# Substitutions in a minibinder against a Pseudomonas LprI family protein

The binder covers a largely helical surface of its target, a Pseudomonas protein of the LprI lysozyme inhibitor family. Nonpolar side chains line the middle of this surface, with polar residues and loops around them. All structures and outcomes here are computed predictions, and none has been checked by a binding experiment.

Target sequence: MRFYLFAFGLTALVAFQPAFAMDEEDYSATFNTCLDESKGTTRDMLSCISAETKLQDTRLNEAYQNTMATFSDLQKAKLKETQRLWIKYRDANCSLYTNATGGTIDALNTASCLLDMTKARADELSRFTEQDPSL

Starting binder, 69 residues: MRRRSVIARIRRVTKRNVERALERAREHGVSEAAGVTVDYDNFTITDAEGRRHDLLEFYARYPEYALDR

Backbone model:
């Protein structure tokens, strides 16, 4: 007599943990995995942040161009000026972490600030073009 | 304060990695890991002689518990 059907069902249950419930509005799954698997060095964590910042910078540039393509000439001029001001503000705001403690955490906090602000700006500009019928 | 999610993630990941590394170092008899105190708010570590170090630099100094196996 044999009974082997039940052993295979257990494998599938482990593959679908909703425990990460990672908000797709936050950051890529690759970034979250990169941080979770980091060896805890400053270099490794900065590498994770740098890679995600490149992705979010691309998102920001795409959102900016898409919004520009939709805007009137008057609104284009406003967007161009707000983006210049936002870049200055981002850099000044994140500089508050630079040399704040004198330790290596300062570089991680500065890079994290730049990433968070870049994603938030990409999200903000994307809202100008999210009125599509996908709802 | 959800607006600083990356900074909070760095803190959680660092705490978890350092605690695992210190545990492994003690298991392997690394004397420099004995009697340390970690400040996760300021990212400093105080050794058994009372000297304060940068946490991430101290953690990286001992490759046998920096966990590449």
């Amino acid at each position: 007599m044999r009974f082997y059907l039940f052993a295979f069902g257990l494998t599938a249950l482990v593959a679908f943990q909703p425990a990460f419930a990672m908000d797709e509005e936050d950051y890529s799954a690759t970034f979250n995995t990169c941080l979770d698997e980091s060896k805890g060095t400053t270099r490794d964590m900065l590498s994770c942040i740098s890679a995600e910042t490149k992705l979010q910078d691309t998102r920001l540039n795409e959102a900016y161009q898409n919004t520009m393509a939709t805007f009137s000439d008057l609104q284009k001029a406003k967007l161009k000026e707000t983006q210049r001001l936002w870049i200055k503000y981002r850099d000044a705001n994140c500089s508050l972490y630079t040399n704040a403690t004198g330790g290596t955490i300062d570089a991680l906090n500065t890079a994290s600030c730049l990433l968070d602000m870049t994603k938030a700006r990409a999200d903000e500009l994307s809202r100008f073009t999210e009125q599509d019928p996908s709802l | 304060m959800r607006r600083r999610s990356v900074i909070a993630r760095i803190r959680r990941v660092t705490k978890r990695n350092v605690e695992r590394a210190l545990e492994r170092a003690r298991e392997h008899g690394v004397s420099e890991a004995a009697g340390v105190t970690v400040d996760y708010d300021n990212f400093t570590i105080t050794d058994a002689e009372g000297r304060r170090h940068d946490l991430l630099e101290f953690y990286a100094r001992y490759p046998e518990y920096a966990l590449d196996r």

Each mutant is made from, and compared with, the best design so far, called the reference. Substitutions are always in the binder.

## The first helix and the contacts with target Thr104 and Ile105

Mutant 1 has phenylalanine in place of Ile10, aspartate in place of Glu32, leucine in place of Phe58 and phenylalanine in place of Tyr59. In the reference, Ile10 sits in the first helix against target Leu35, Met45, Ile49 and Leu108, and Tyr59 meets target Gly40; the other two make no lasting contact. The predicted effect is strongly negative, and the binder cannot be placed reliably. A ring at position 10 may crowd the nonpolar patch, but the substitutions cannot be separated.

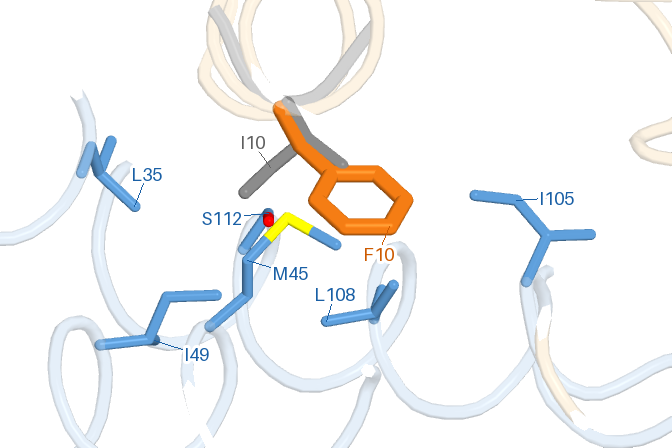
Phenylalanine in place of Ile10, overlaid on the reference pose near target Leu35, Met45, Ile49 and Leu108, with the old side chain gray, the new one orange and target residues blue. The close-ups each come from a single predicted structure, whose polar contacts are dashed; the text counts only contacts that most of the models share.

Mutant 2 carries asparagine in place of Asp54, a third-strand residue that hydrogen-bonds to the backbone and side chain of target Thr104. The substitution is predicted to be damaging and leaves the binding position uncertain. Asparagine is similar in size but trades a charged oxygen for a hydrogen-bond donor, which probably suits Thr104 less well.

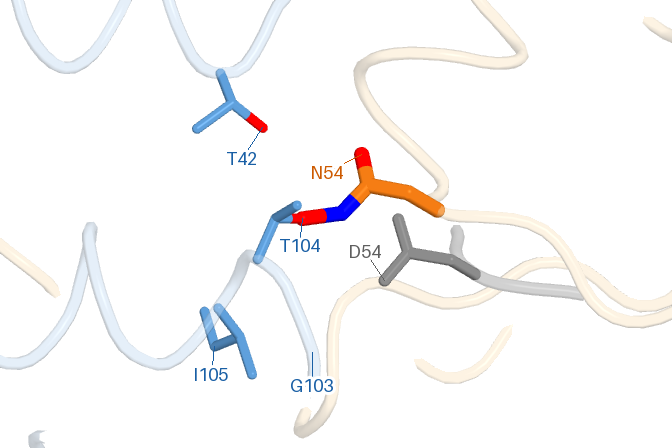
Asparagine in place of Asp54, beside target Gly103, Thr104 and Ile105.

Mutant 3 puts proline in place of Val13, which only grazes target Leu35 and Ser38. It is inferior by the score, with no dependable arrangement of the complex. Proline lacks the backbone hydrogen that a helix needs, so it may distort the first helix.

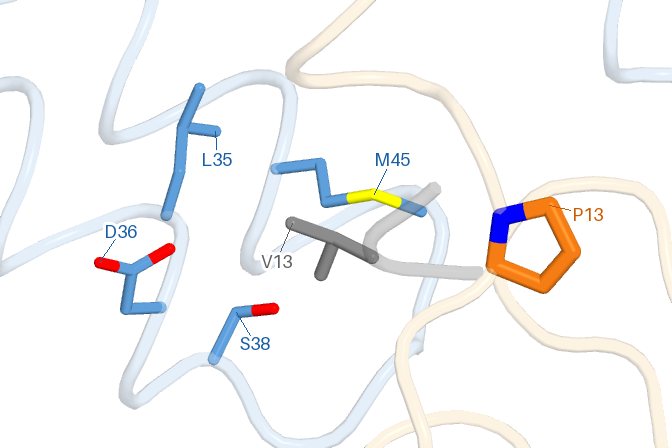
Proline in place of Val13, overlaid on the reference pose near target Leu35, Asp36, Ser38 and Met45.

Mutant 4 combines leucine in place of Ile10, on the nonpolar patch, with alanine in place of Phe43, a second-strand residue resting on target Ile105. The pair is predicted to be harmful, and the binder's placement is again unclear. Leucine branches differently from isoleucine and alanine removes most of a nonpolar side chain; either could loosen the fit.

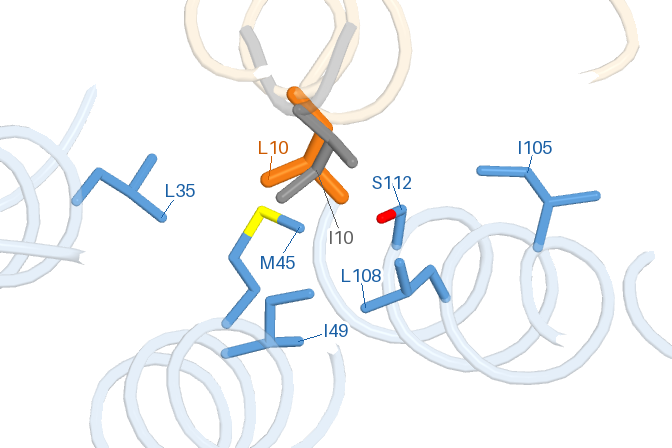
Leucine in place of Ile10, near target Leu35, Met45, Ile49 and Leu108.

## The first helix along target Asn32, Met45 and Ser112

Mutant 5 has valine in place of Ile7, which lies against target Tyr97 and Ser112. This is predicted to be tolerated, with little change, and the reference stays. Val7 only brushes target Asn109 and Ser112, while binder Val6 gains target Ile49 and binder Arg16 hydrogen-bonds to the backbone of target Asp36. These gains may offset the shorter reach.

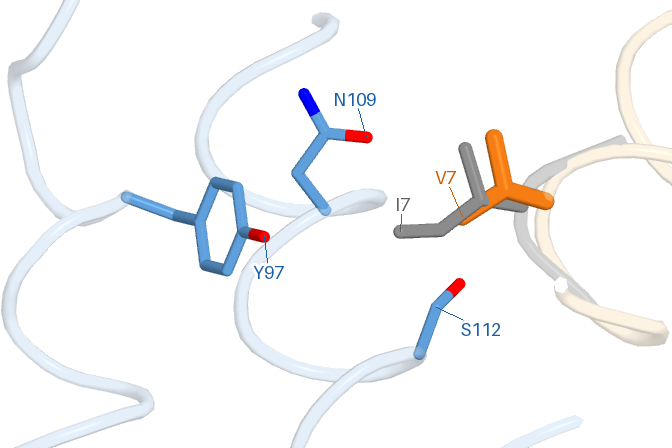
Valine in place of Ile7, with target Tyr97, Asn109 and Ser112.

Mutant 6 introduces valine in place of Ile10, on the nonpolar patch, and glutamine in place of Glu49, a loop residue with no lasting target contact. The predicted effect is positive, and this mutant becomes the reference. Val10 keeps target Met45 and Leu108, Gln49 stays clear, and binder Val6 and Arg16 gain the same contacts as in mutant 5. A smaller residue may let the helix settle differently, although removing the loop's charge could also contribute.

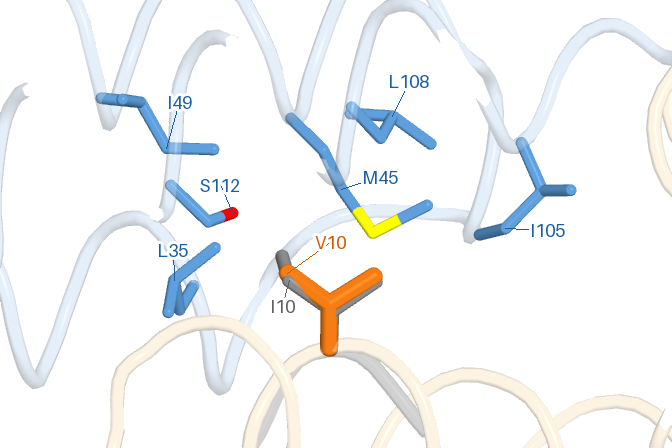
Valine in place of Ile10, with target Leu35, Met45, Ile49 and Leu108.

Mutant 7 has leucine in place of Arg3, which makes no stable contact, and arginine in place of Ile7, which now touches target Tyr97, Asn109, Ser112 and Cys113. The combination is predicted to be damaging. Leu3 also stays off the target, while Arg7 hydrogen-bonds to Tyr97 and Asn109 but leaves Ser112 and Cys113. The new bonds may not repay the cost of partly burying a charge, though Leu3 cannot be excluded as a cause.

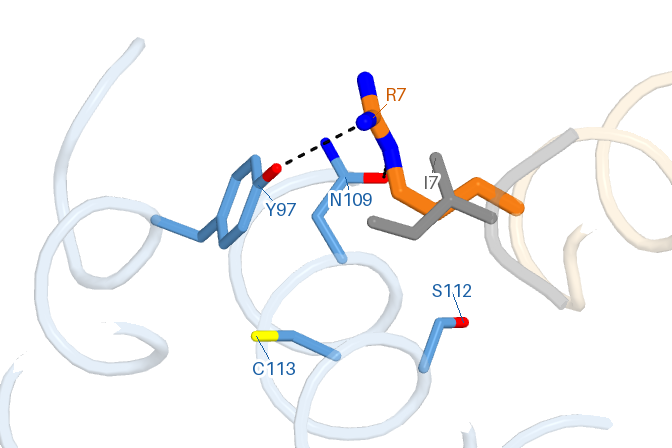
Arginine in place of Ile7, with target Tyr97, Asn109, Ser112 and Cys113.

Mutant 8 carries leucine in place of Arg3, tryptophan in place of Arg4, leucine in place of Val6 and tyrosine in place of Arg9. Arg3 is free and Arg4 skims target Met22. Val6 nestles among target Tyr27, Phe31, Ile49, Ser112, Leu115 and Asp116. Arg9 touches target Leu35, hydrogen-bonds to Asn32 and forms a salt bridge with Asp36. This mutant is far inferior by the score and yields no trustworthy complex. Crowding at position 6 and the loss of positive charge beside an acidic surface are both plausible causes.

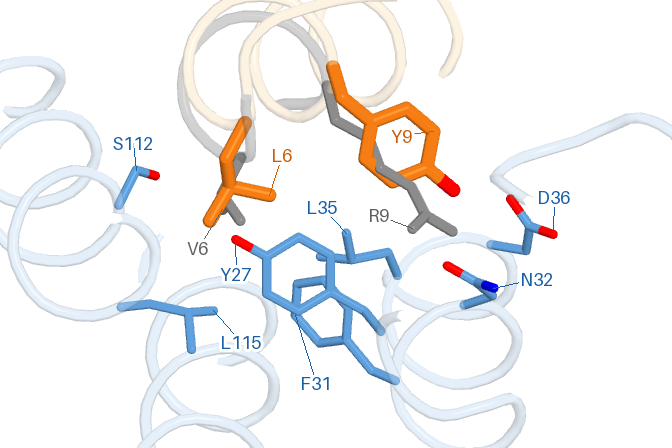
Leucine in place of Val6 and tyrosine in place of Arg9, near target Tyr27, Phe31, Asn32, Asp36 and Leu115.

Mutant 9 has methionine in place of Ile7, which spans the target from Tyr97 to Cys113, and isoleucine in place of Val10, which meets target Met45 and Leu108. The pair is predicted to be harmless but brings no clear gain, so it is not kept. Met7 contacts target Leu108, Asn109 and Ser112, and Ile10 contacts Leu35, Met45 and Ile49. Nonpolar coverage appears to be redistributed, with Leu108 passing from one binder residue to the other.

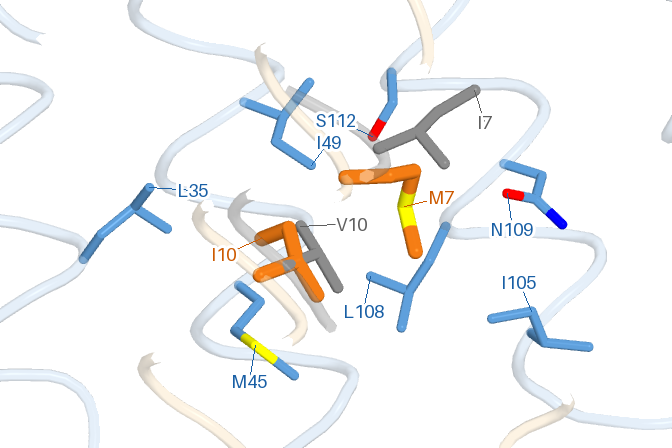
Methionine in place of Ile7 and isoleucine in place of Val10, with target Leu35, Met45, Ile49, Leu108, Asn109 and Ser112.

## The second strand and the first helix

Mutant 10 has leucine in place of Phe43, the binder residue on target Ile105. The predicted effect is negative. Leu43 still reaches Ile105, but binder Ile7 loses target Cys113 and binder Arg9 rests less closely on target Asn32. The smaller side chain may shift how this particular helix sits.

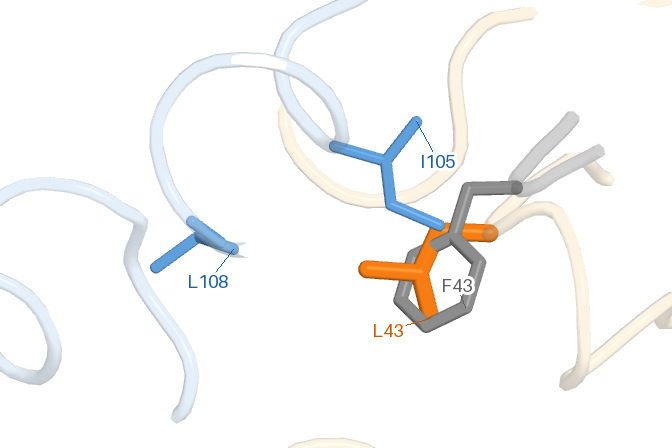
Leucine in place of Phe43, with target Ile105 and Leu108.

Mutant 11 combines methionine in place of Ile7, lysine in place of Arg9, methionine in place of Ala25 and leucine in place of Phe43. In the reference, Ile7 lies by target Tyr97 and Ser112, Arg9 engages Asn32, Leu35 and Asp36, Ala25 has no lasting contact, and Phe43 meets Ile105. The set is predicted to be advantageous and becomes the reference.

Met7 reaches target Leu108, Asn109 and Ser112, while Lys9 keeps Asn32 and Leu35 and moves its salt bridge to Asp26. Leu43 holds Ile105, and Met25 stays off the target. Binder Leu56 gains target Thr42 and Met45, although binder Asn17 loses its bond to target Ser38. No single substitution can be credited, but the cost of Leu43 seen alone is apparently outweighed or removed in this setting.

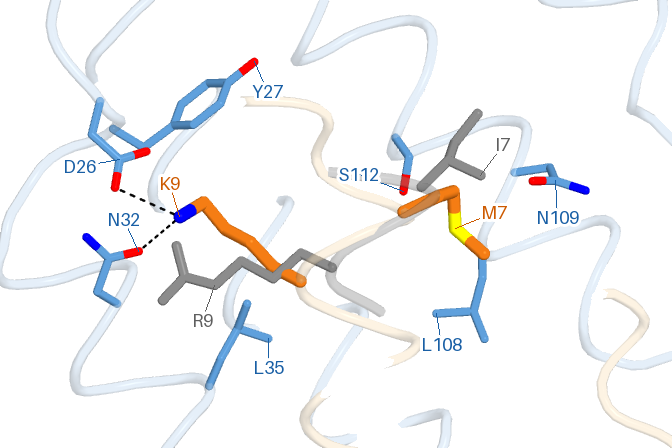
Lysine in place of Arg9 and methionine in place of Ile7, with target Asp26, Asn32, Leu35, Leu108, Asn109 and Ser112.

## The interface around target Leu35, Asp36 and Gly40

Mutant 12 has valine in place of Thr14, a first-helix residue in slight contact with target Met45. It is superior by the score and becomes the reference. Val14 lies firmly against Met45 and binder Asn17 gains target Lys39, though binder Leu56 loosens and Arg16 loses its hydrogen bond to the target Asp36 backbone. Exchanging a hydroxyl for a methyl group preserves the shape and probably suits the nonpolar methionine better.

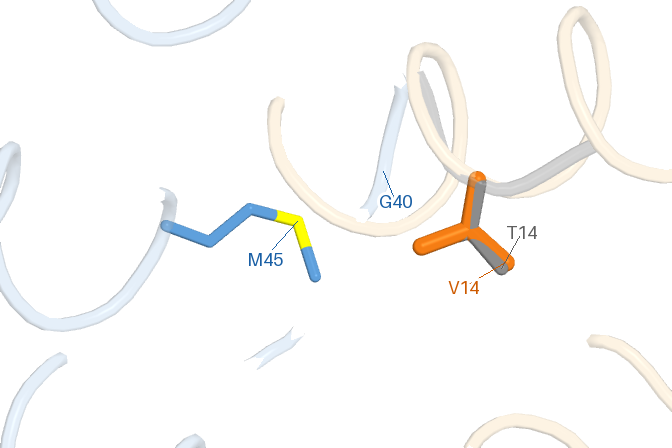
Valine in place of Thr14, with target Gly40 and Met45.

Mutant 13 puts glutamate in place of Val13, which now rests on target Leu35. The substitution is predicted to be harmful. Glu13 still touches Leu35 but brings its negative charge close to target Asp36, and binder Arg16 exchanges its salt bridge with Asp36 for a backbone hydrogen bond. Repulsion between the acids is a likely cause.

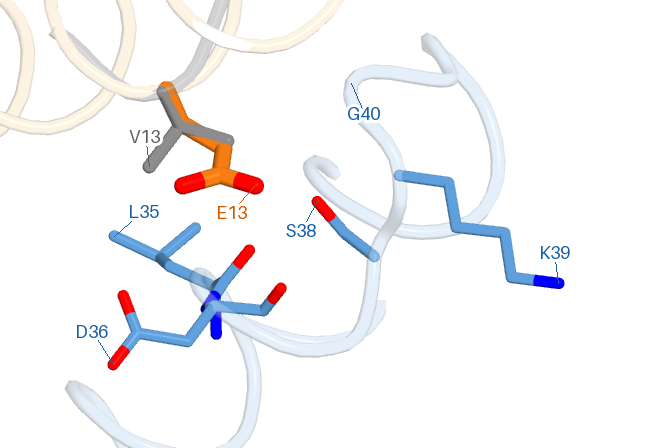
Glutamate in place of Val13, with target Leu35, Asp36 and Ser38.

Mutant 14 carries phenylalanine in place of Val14, the partner of target Met45, and serine in place of Leu56, a second-helix residue lightly touching target Gly40, Thr42, Met45, Thr104 and Leu108. The predicted effect is negative. Phe14 leaves Met45 and merely skims Gly40, Ser56 meets target Thr41, and binder Asp54 and Glu57 lose their hydrogen bonds and contact, respectively, with Thr104. Together the substitutions seem to shift the binder away from that threonine.

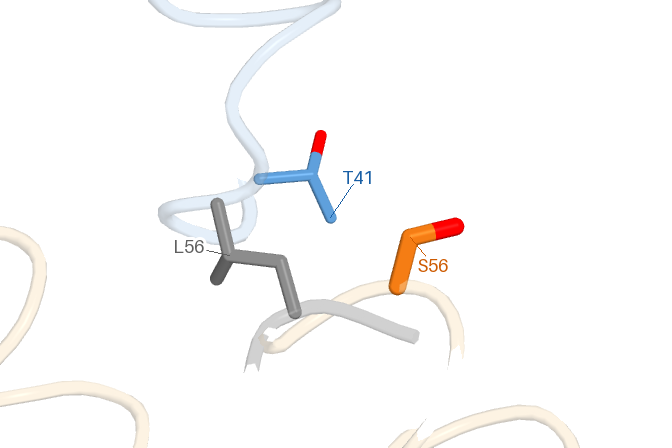
Serine in place of Leu56 beside target Thr41, with the old binder overlaid on the new pose.

Mutant 15 has tyrosine in place of Val13, on target Leu35, and histidine in place of Glu57, on target Thr104. The pair is predicted to be very damaging. Tyr13 touches Leu35 and Asp36, and His57 retains Thr104, but binder Val6 loses target Phe31 and binder Lys9 loses its salt bridge to target Asp26. The bulky ring may displace the helix, although histidine could share responsibility.

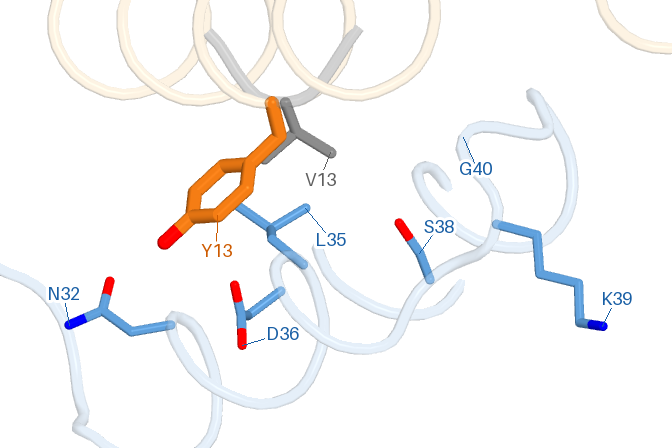
Tyrosine in place of Val13, with target Asn32, Leu35, Asp36 and Ser38.

Mutant 16 has alanine in place of Val13, again at the contact with target Leu35. By the score it is greatly inferior. Ala13 touches Leu35 and Met45, but binder Lys9, Val14 and Asn17 lose target Asp26, Met45 and Lys39, respectively. Taken with the other mutants at position 13, this suggests that valine serves as a nonpolar spacer of suitable size for seating the helix.

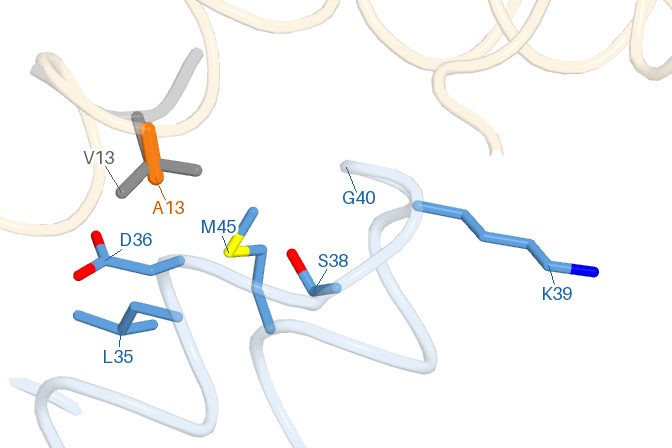
Alanine in place of Val13, with target Leu35, Asp36, Lys39 and Met45.

## The contacts with target Asp26, Ile105 and Asp116

Mutant 17 combines arginine in place of Lys9, which engages target Asp26, Asn32 and Leu35, with glutamate in place of Leu43, on target Ile105. The predicted effect is strongly negative. Arg9 keeps Asn32 and Leu35 but forms no salt bridge, and Glu43 lies against Ile105. Binder Met7, Val10 and Arg16 also lose contacts with target Leu108, Met45 and Asp36, respectively. Since earlier references carried Arg9, the charge against a nonpolar residue is the likelier cause, though it is not tested alone.

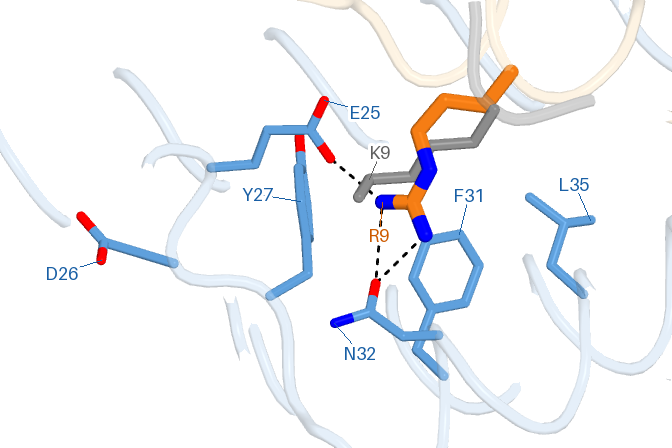
Arginine in place of Lys9, with target Asp26, Asn32 and Leu35.

Mutant 18 has glutamine in place of Ser5, glutamine in place of Val6, serine in place of Arg16 and alanine in place of Leu43. Ser5 brushes target Asp116, Val6 fills the site by target Tyr27, Phe31 and Leu115, Arg16 pairs with target Asp36, and Leu43 covers target Ile105. The set is predicted to be very harmful, and no reliable binding position emerges. A polar group in the Val6 site, a lost salt bridge and reduced cover for Ile105 could each contribute.

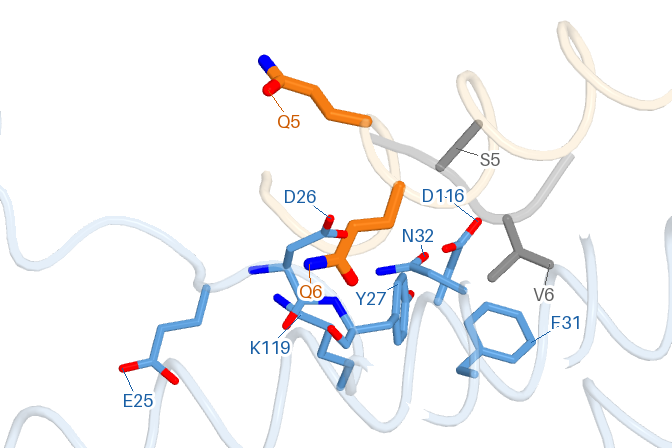
Glutamine in place of Val6 and of Ser5, overlaid on the reference pose near target Tyr27, Phe31 and Asp116.

## The overall interface

The best design is mutant 12, which is far superior to the start by the score and has a confidently predicted interface. It carries Met7, Lys9, Val10, Val14, Met25, Leu43 and Gln49.

Final binder sequence: MRRRSVMAKVRRVVKRNVERALERMREHGVSEAAGVTVDYDNLTITDAQGRRHDLLEFYARYPEYALDR

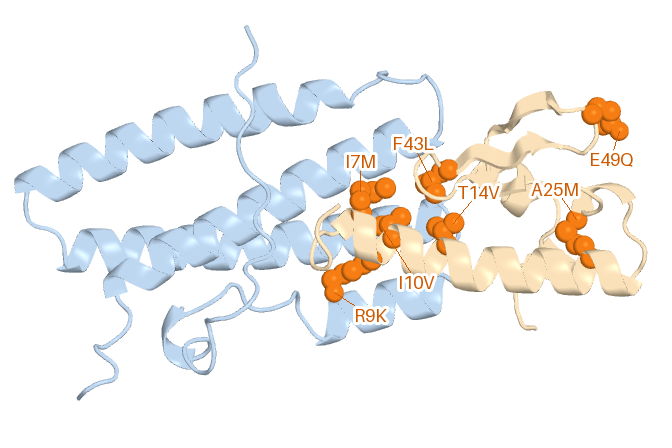
The whole final complex, with the target pale blue, the binder pale orange and side chains that differ from the start shown as orange spheres.

The predictions favor a first helix with compact nonpolar side chains facing the target. Binder Val6 fills the site around target Tyr27, Phe31, Ile49 and Leu115, Val10 and Val14 cover Met45, and Val13 rests on Leu35. The best-supported choices are valine at 13 and 14, where single substitutions isolate the effect. Position 7 accepts valine, isoleucine or methionine near target Ser112, and position 10 accepts valine or isoleucine.

Around this core, the predictions favor positive residues at binder positions 9 and 16, facing target Asp26 and Asp36, and aspartate at 54 for hydrogen bonding to Thr104. Position 43 appears to need a sizable nonpolar residue over target Ile105, with the choice of phenylalanine or leucine depending on the other substitutions. Binder Glu57 adds contact with target Thr104, while Asn17, Tyr59 and Leu67 meet the loop at target Lys39 and Gly40.

The predictions disfavor proline, alanine or glutamate at binder position 13 and asparagine at 54. On weaker evidence from combined substitutions, they also disfavor aromatic rings at 10, 13 or 14, larger or polar residues at 6, arginine at 7, and alanine or glutamate at 43.